# Editing a minibinder against a UspA domain

A tryptophan on one of the target's helices offered its broad indole ring to the binder, close to an exposed strand edge. The target was a UspA domain-containing protein from Pseudomonadota, and its partner was an 81-residue minibinder. Every structure and effect reported here came from computational modelling of the interface, not from measurement.

Target sequence: MSKLILVPVDGSEHSQKAIEFAADWAKTHDGKLHLLHVPEPMTGDEVLVMGGASLTLHATREELEEAGNAILAAAVDVAKSTGQEHVETSLVIGDPAHKIVAKADELNADMIVLGTRGLGEWKSLMLGSVSHKVMQLAHCSCVTVR

Starting binder: QSFESIHVVFRPKSLSYELLLFIFRYLKRIKDEDEDGDVEFSVEVEFVDGDKSPSRSLSGTDFDPDEFLKLFLGAIYDFYQ

Predicted structure:
């Protein structure tokens, strides 16, 4: 039986490293990749300030799907560049941690491979909030890579 | 230089030896290609089965294949027995 590896992606460098790890695993174990993007909807004129930038977002479902499909297309290109030929994708709008675990359960995934955020002083144990929750909630083995 | 960090949470009904052996080959490949010996690695493996959550870790710039396998294969055997 071939293994199924779920890889949540968000277009970041951390998710790219997760794709590369998972693709290499799949290649050596006759496995399949499923790339998942979970855009989180923003209600109202919510503003998130990161690195001094301020955005007011009111994205429609169609806009979230268009941006998410672009993220998934780029992720597929990364997976294929490492030799993985058969890659499935999903786009699910909602809370990332819960949707990731739900998709893993739906697919009977053998493993979830995640990217992690690197902090200088907190390298070995510091996770992003989504990765942390997924590792706590998942029913299959999880790997985070940096 | 680059730093490779891997954190694994093993669940009993999922991968075990296969995942560990892949991590071993992944790290060995990185260190074999590390001409200057500057790449640091870190591996932490947490085993979760109900209330059990022991962990093991190995890090540094000198990758000893025998030490890695003894530490983590032994831990898997002890955890599941």
């Amino acid at each position: 039986m071939s293994k199924l590896i779920l890889v949540p992606v968000d277009g970041s460098e951390h998710s790219q490293k997760a794709i590369e790890f998972a693709a290499d695993w799949a290649k050596t174990h006759d496995g399949k990749l499923h790339l998942l993007h979970v855009p989180e909807p923003m209600t109202g004129d919510e503003v998130l300030v990161m690195g001094g930038a301020s955005l007011t977002l009111h994205a429609t479902r169609e806009e979230l799907e268009e941006a998410g499909n672009a993220i998934l297309a780029a992720a597929v290109d990364v997976a294929k560049s490492t030799g993985q030929e058969h890659v499935e994708t999903s786009l699910v709008i909602g809370d990332p941690a819960h949707k990731i675990v739900a998709k893993a359960d739906e697919l009977n995934a053998d493993m979830i491979v995640l990217g992690t955020r690197g902090l200088g002083e907190w390298k070995s144990l510091m996770l992003g909030s989504v990765s942390h929750k997924v590792m706590q909630l998942a029913h299959c083995s999880c790997v985070t890579v940096r | 230089q680059s730093f490779e960090s891997i954190h694994v949470v093993f669940r009993p009904k999922s991968l075990s030896y296969e995942l560990l052996l892949f991590i071993f080959r992944y790290l060995k490949r990185i260190k074999d290609e590390d001409e200057d010996g500057d790449v640091e690695f870190s591996v932490e493996v947490e085993f979760v089965d109900g209330d059990k959550s022991p962990s093991r870790s190995l890090s540094g710039t000198d990758f000893d294949p025998d030490e890695f396998l003894k530490l983590f294969l032994g831990a898997i055997y002890d955890f599941y027995q």

The binder's first helix lay across that tryptophan, W25, while its first strand paired with the target strand running from C142 to R146. Each mutant was made from, and compared with, the best design so far, called the incumbent.

## I to N at position 6, V to L at position 8

With I to N at position 6 and V to L at position 8, the target was predicted to find the binder a far looser partner. On the first strand, I6 had grazed target F21 and V143 to V145, and V8 had rested on target V143. The mutant could not be placed reliably. Either added polarity or added bulk may have disturbed this nonpolar seam.

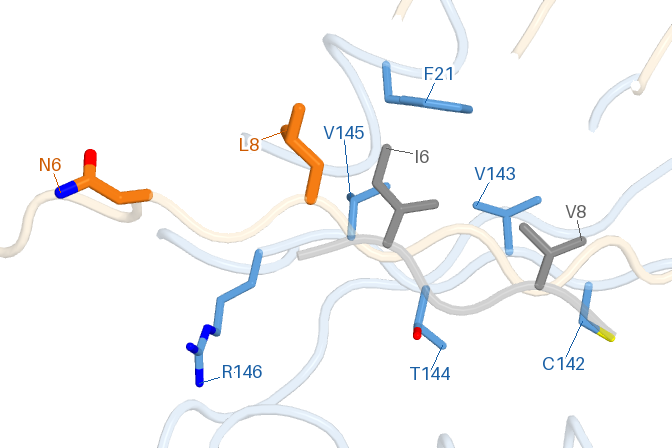
I to N at position 6 and V to L at position 8, overlaid on the earlier pose, with old side chains gray, new ones orange, and target F21 and C142 to R146 blue. Each close-up shows one of several predicted models, with close polar atoms joined by dashes; the text counts only contacts that most of the models share.

## H to M at position 7

On this prediction, H to M at position 7 made binding weaker. H7 had leaned on target M135 while its backbone hydrogen-bonded to that of target T144. No dependable arrangement emerged with methionine, suggesting that greater hydrophobicity alone did not suit this strand position.

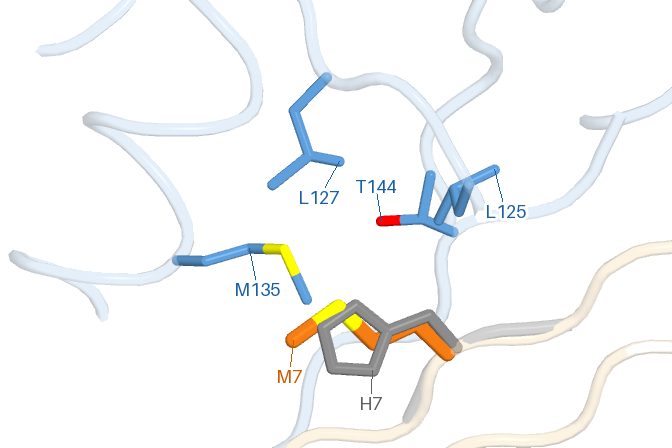
H to M at position 7, with target L125, L127, M135 and T144.

## I to N at position 6, I to M at position 23

With I to N at position 6 and I to M at position 23, the modelled interaction lost much strength against the incumbent. Both isoleucines, one on the strand and one on the helix, had brushed target F21, and the mutant's placement was uncertain. The recurrence of N6 cast suspicion on its polar amide, although that edit was never tested alone.

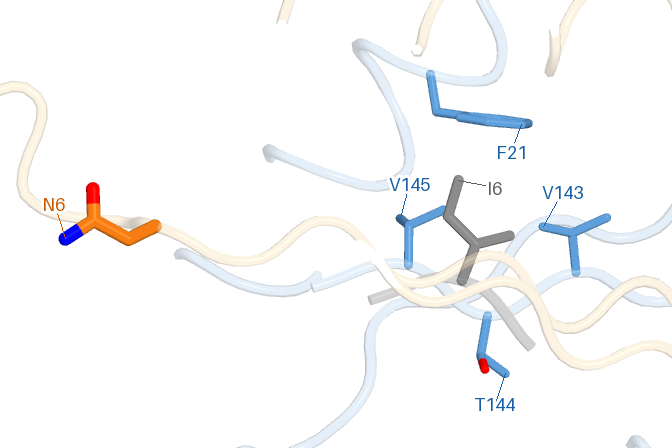
I to N at position 6, overlaid on the earlier pose, with target F21 and V143 to V145.

## F to M at position 3, F to Y at position 22

As for F to M at position 3 and F to Y at position 22, the binder was predicted to bind far worse. Strand residue F3 had lain against target R146, and helix residue F22 among target F21, D24, W25 and H29. The new hydroxyl might have been hard to accommodate, but no trustworthy complex emerged, and either edit could have been responsible.

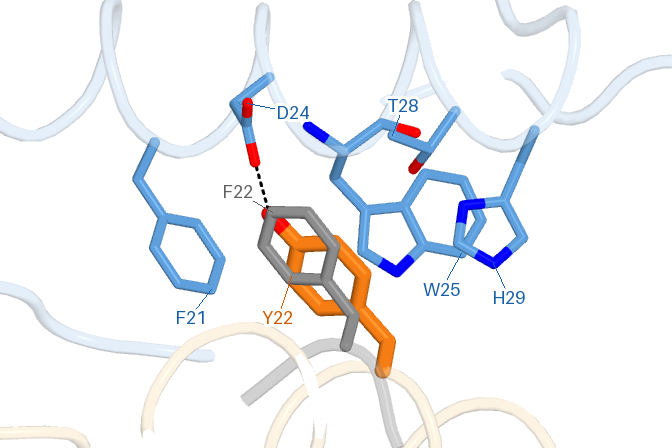
F to Y at position 22, with target F21, D24, W25 and H29.

## L to M at position 15

On the matter of L to M at position 15, predicted binding suffered. Early in the helix, L15 had nestled against target K3, W25 and M111. Methionine left the docking unresolved, perhaps because its flexible chain fitted less snugly than branched leucine.

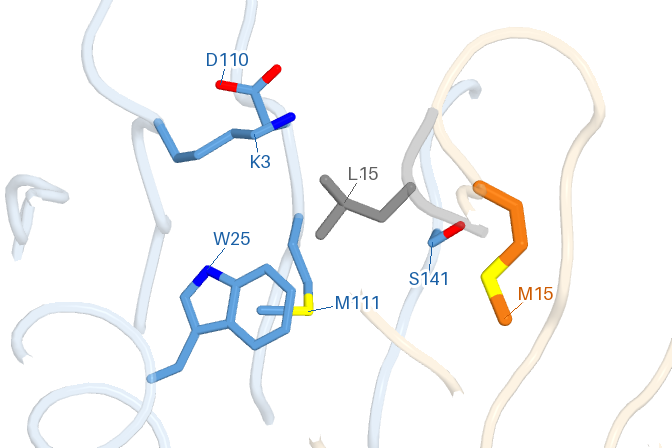
L to M at position 15, with target K3, W25 and M111.

## E to D at position 4, L to M at position 15

For E to D at position 4 with L to M at position 15, the predicted outcome was a loss of affinity. Strand residue E4 had only skimmed target R146. Shortening that acid did not rescue the methionine mutant, which again lacked a reliable placement.

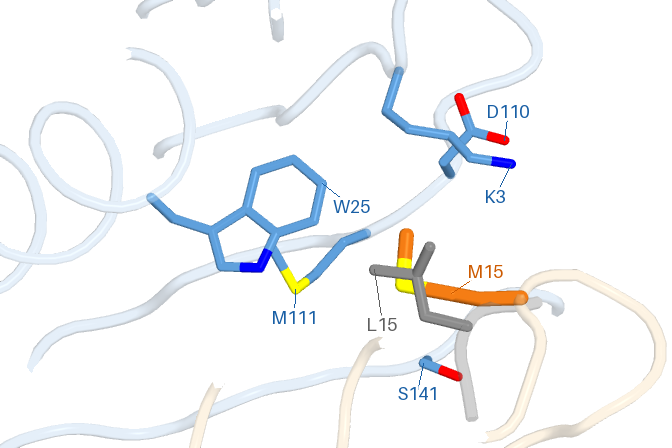
L to M at position 15 in the double mutant, with target K3, W25 and M111.

## R to F at position 11, F to L at position 22

With R to F at position 11 and F to L at position 22, the target was expected to find a much looser partner. Loop residue R11 had hydrogen-bonded to the backbone of target M135 and A138, which a phenyl ring cannot do. Leucine also offered less surface to target W25. The mutant's geometry was uncertain, and the two effects could not be separated.

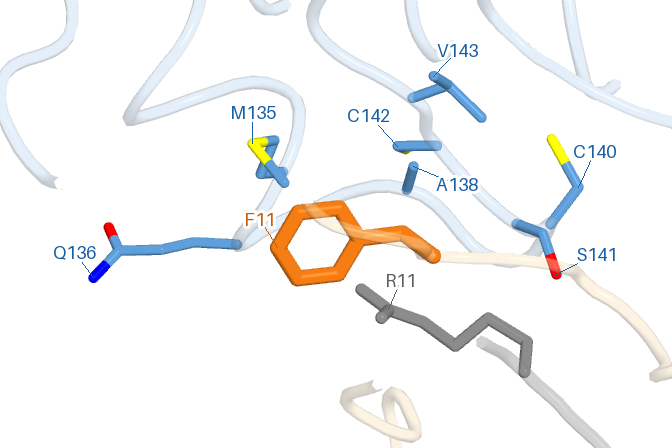
R to F at position 11, overlaid on the earlier pose, with target M135, A138, C140 and S141.

## L to G at position 19

On this prediction, L to G at position 19 made binding little different, and the incumbent stayed. From the helix, L19 had touched target W25, M111 and V143, whereas glycine made no lasting contact. The binder shifted, losing contacts with target K3 and A138, while its F3 reached target F21 and V145 and its S2 backbone bonded to target K17. These gains may have offset the losses.

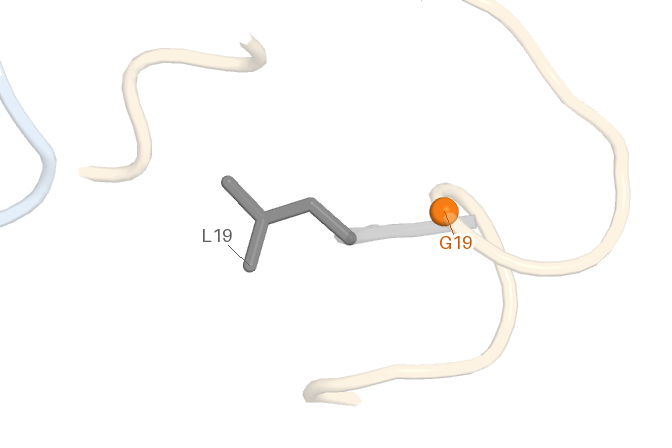
L to G at position 19, with the old binder overlaid on the new pose and no target residue near enough to draw.

## E to L at position 18

With E to L at position 18, the computed interaction lost a great deal of strength. Helix residue E18 had formed a salt bridge with target K3 and lain against target W25. The mutant found no convincing position, plausibly because leucine could not answer the lysine's charge.

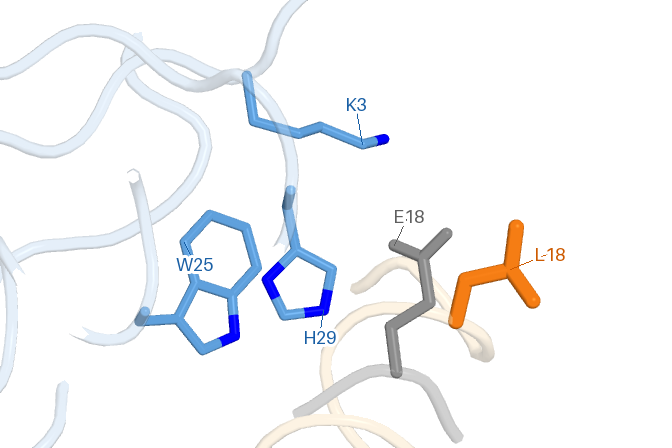
E to L at position 18, with target K3, W25 and H29.

## S to E at position 5

As for S to E at position 5, the binder ended up binding better in the model. S5 had held target R146 through a backbone hydrogen bond. Glutamate kept that bond, lay along the arginine and formed a salt bridge with it, a likely source of the gain. Binder E4 also gained a salt bridge with target K17. This mutant became the incumbent.

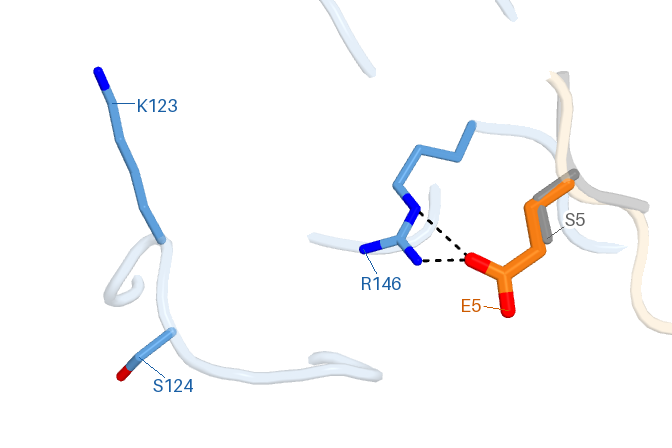
S to E at position 5, with target K123, S124 and R146.

## H to N at position 7

On the matter of H to N at position 7, predicted binding suffered heavily. With no secure placement, neither the contact with target M135 nor the backbone bond to target T144 could be confirmed. Asparagine's poor fit to strands and scant nonpolar surface were possible causes.

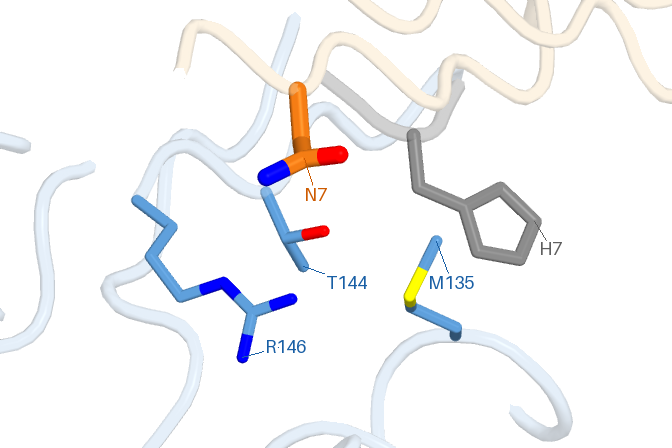
H to N at position 7, overlaid on the earlier pose, with target M135, T144 and R146.

## P to D at position 12, L to M at position 19

For P to D at position 12 with L to M at position 19, the predicted outcome was a large gain of affinity. In the loop, P12 had made no persistent contact, whereas the D12 backbone hydrogen-bonded to target S141. M19 kept leucine's contacts and also reached target F21, and binder R11 exchanged a bond to the backbone of target C140 for one to Q136. A freer loop, a longer side chain or both may have helped. Both edits were carried forward.

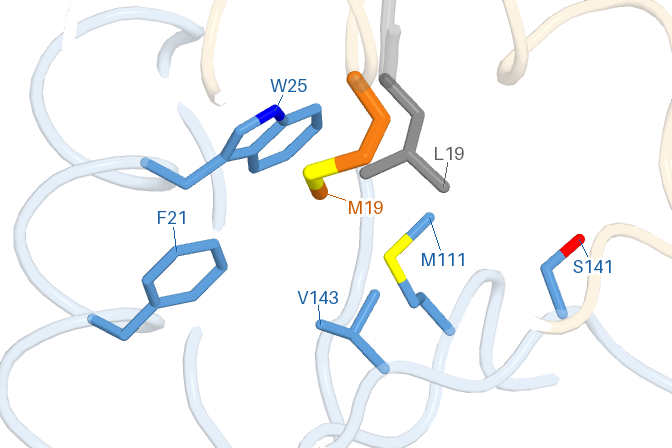
L to M at position 19, with target F21, W25, M111 and V143.

## F to Y at position 10, S to A at position 42

With F to Y at position 10 and S to A at position 42, the target was predicted to find a far looser partner. Either ring at position 10 merely grazed target S141, and position 42, on the second strand, made no stable contact before or after. Binder L15 lost touch with target M111, but the contacts did not explain so large a decline.

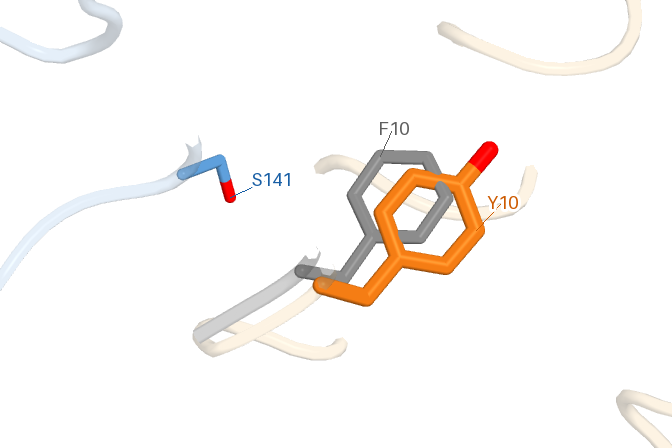
F to Y at position 10, with target S141.

## L to G at position 15

On this prediction, L to G at position 15 made binding much weaker. The incumbent's L15 had met target K3, D110 and M111, and the mutant could not be docked with confidence. Glycine removed the side chain and may have loosened the helix. Together with the methionine result, this suggested a preference for leucine's shape.

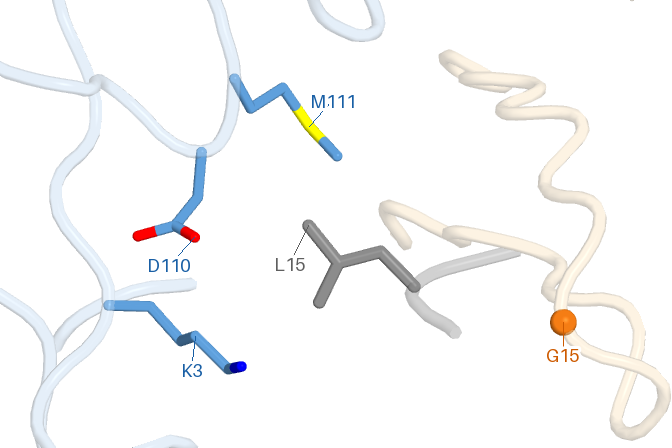
L to G at position 15, overlaid on the earlier pose, with target K3, D110 and M111.

## V to W at position 9, M to D at position 19

With V to W at position 9 and M to D at position 19, the modelled interaction lost much of its strength. Strand residue V9 had touched target M135 and paired with the backbone of target C142, while M19 had occupied the nonpolar patch around target W25. No credible complex emerged. Tryptophan may have crowded the strand, or aspartate may have brought a charge into that patch.

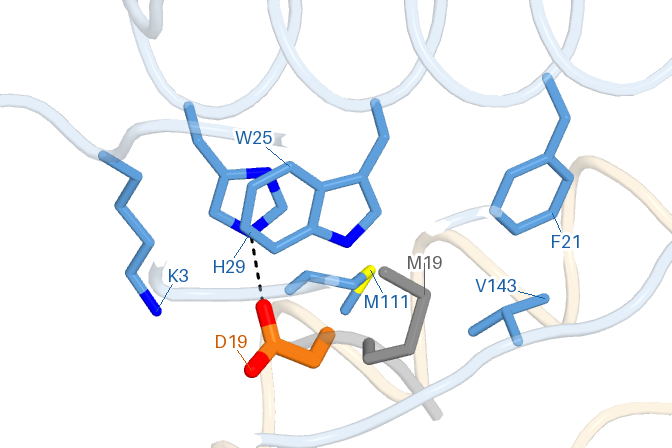
M to D at position 19, with target F21, W25, M111 and V143.

## E to Q at position 5, Y to L at position 26

As for E to Q at position 5 and Y to L at position 26, the binder was predicted to bind about as well as before. Q5 kept the backbone bond and packing with target R146 but lost the salt bridge. On the helix, L26 touched target F21 as tyrosine had. New contacts from binder F3 to target K17 and F21 may have compensated. Neither edit was kept.

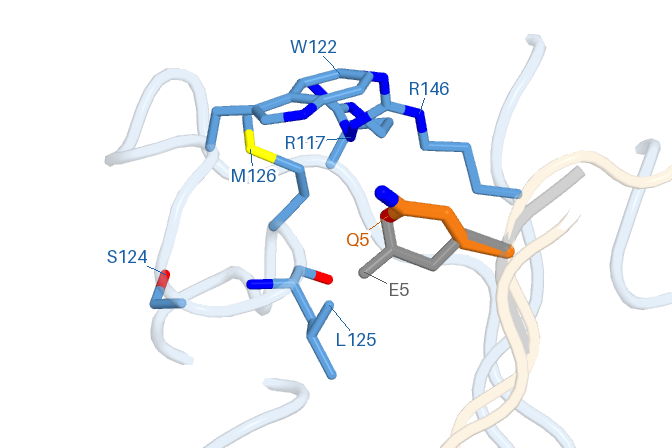
E to Q at position 5, with target R117, W122, S124 and R146.

## H to T at position 7, Y to R at position 26

On the matter of H to T at position 7 and Y to R at position 26, predicted binding improved. T7 retained the contacts with target M135 and T144, R26 still met target F21, and M19 lost touch with target V143, so the contacts did not explain the gain. Threonine's preference for strands may have helped, but neither edit was isolated. Both entered the incumbent.

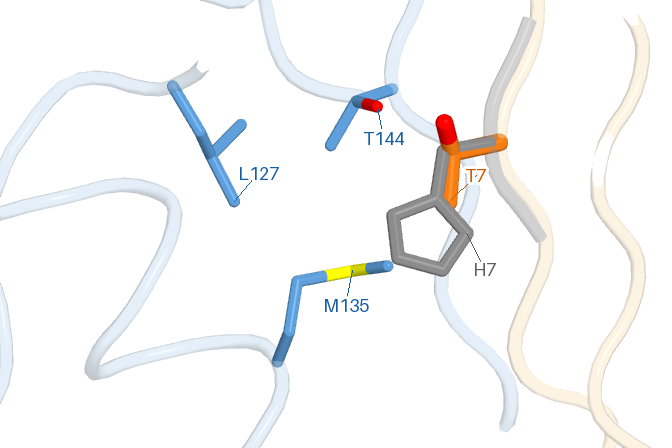
H to T at position 7, with target L127, M135 and T144.

## V to A at position 8, Y to E at position 77

For V to A at position 8 with Y to E at position 77, the predicted outcome was a large loss of affinity. A8 still touched target V143, and position 77, on the second helix, had no sustained target contact in either form. The contacts left the loss unexplained, though thinner packing or a disturbed binder fold was possible.

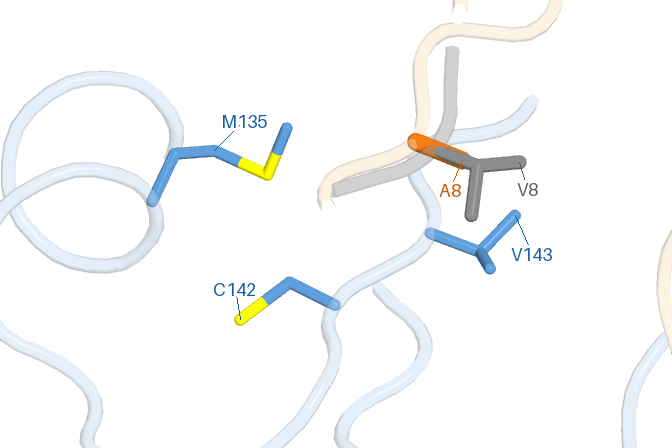
V to A at position 8, with target M135, C142 and V143.

## E to K at position 4

With E to K at position 4, the target was expected to find a looser partner. E4 had brushed target R146, and K4 formed a backbone hydrogen bond with it. Some packing was gained elsewhere, but binder D12 lost its bond to target S141 and binder R26 left target F21. A positive charge may also have been unwelcome near target K17 and R146.

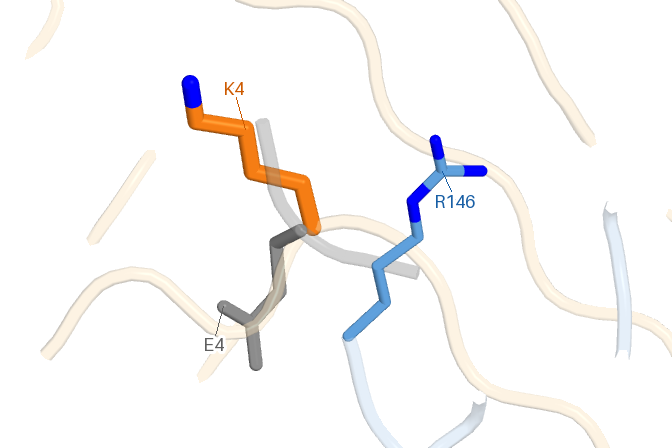
E to K at position 4, with target R146.

## What the target wanted

The best design carried S to E at position 5, H to T at position 7, P to D at position 12, L to M at position 19 and Y to R at position 26. It was predicted to bind far better than the start, through a confidently modelled interface.

Final binder: QSFEEITVVFRDKSLSYEMLLFIFRRLKRIKDEDEDGDVEFSVEVEFVDGDKSPSRSLSGTDFDPDEFLKLFLGAIYDFYQ

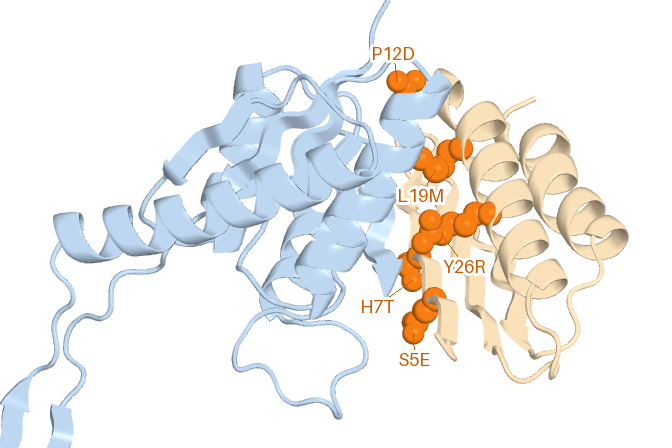
The final complex, with the target pale blue, the binder pale orange and side chains that differ from the start as orange spheres.

The predictions favored a binder strand paired with target C142, T144 and R146, bearing glutamate at position 5 beside the arginine, threonine at 7 and valines at 8 and 9. In the binder's loop, they favored R11 and D12, both hydrogen-bonded to the target. On its helix, they favored L15 and acidic E18 near target K3 and W25, nonpolar M19 and aromatic F22 against target F21 and W25, and a side chain at 26 able to reach target F21. Several of these preferences rested on paired edits.

The predictions argued against methionine or asparagine at binder position 7, methionine or glycine at 15, leucine at 18 and lysine at 4. Less directly, they discouraged placing polar groups in the nonpolar seam at positions 6 and 19, resizing the strand's valines, or replacing R11 or F22.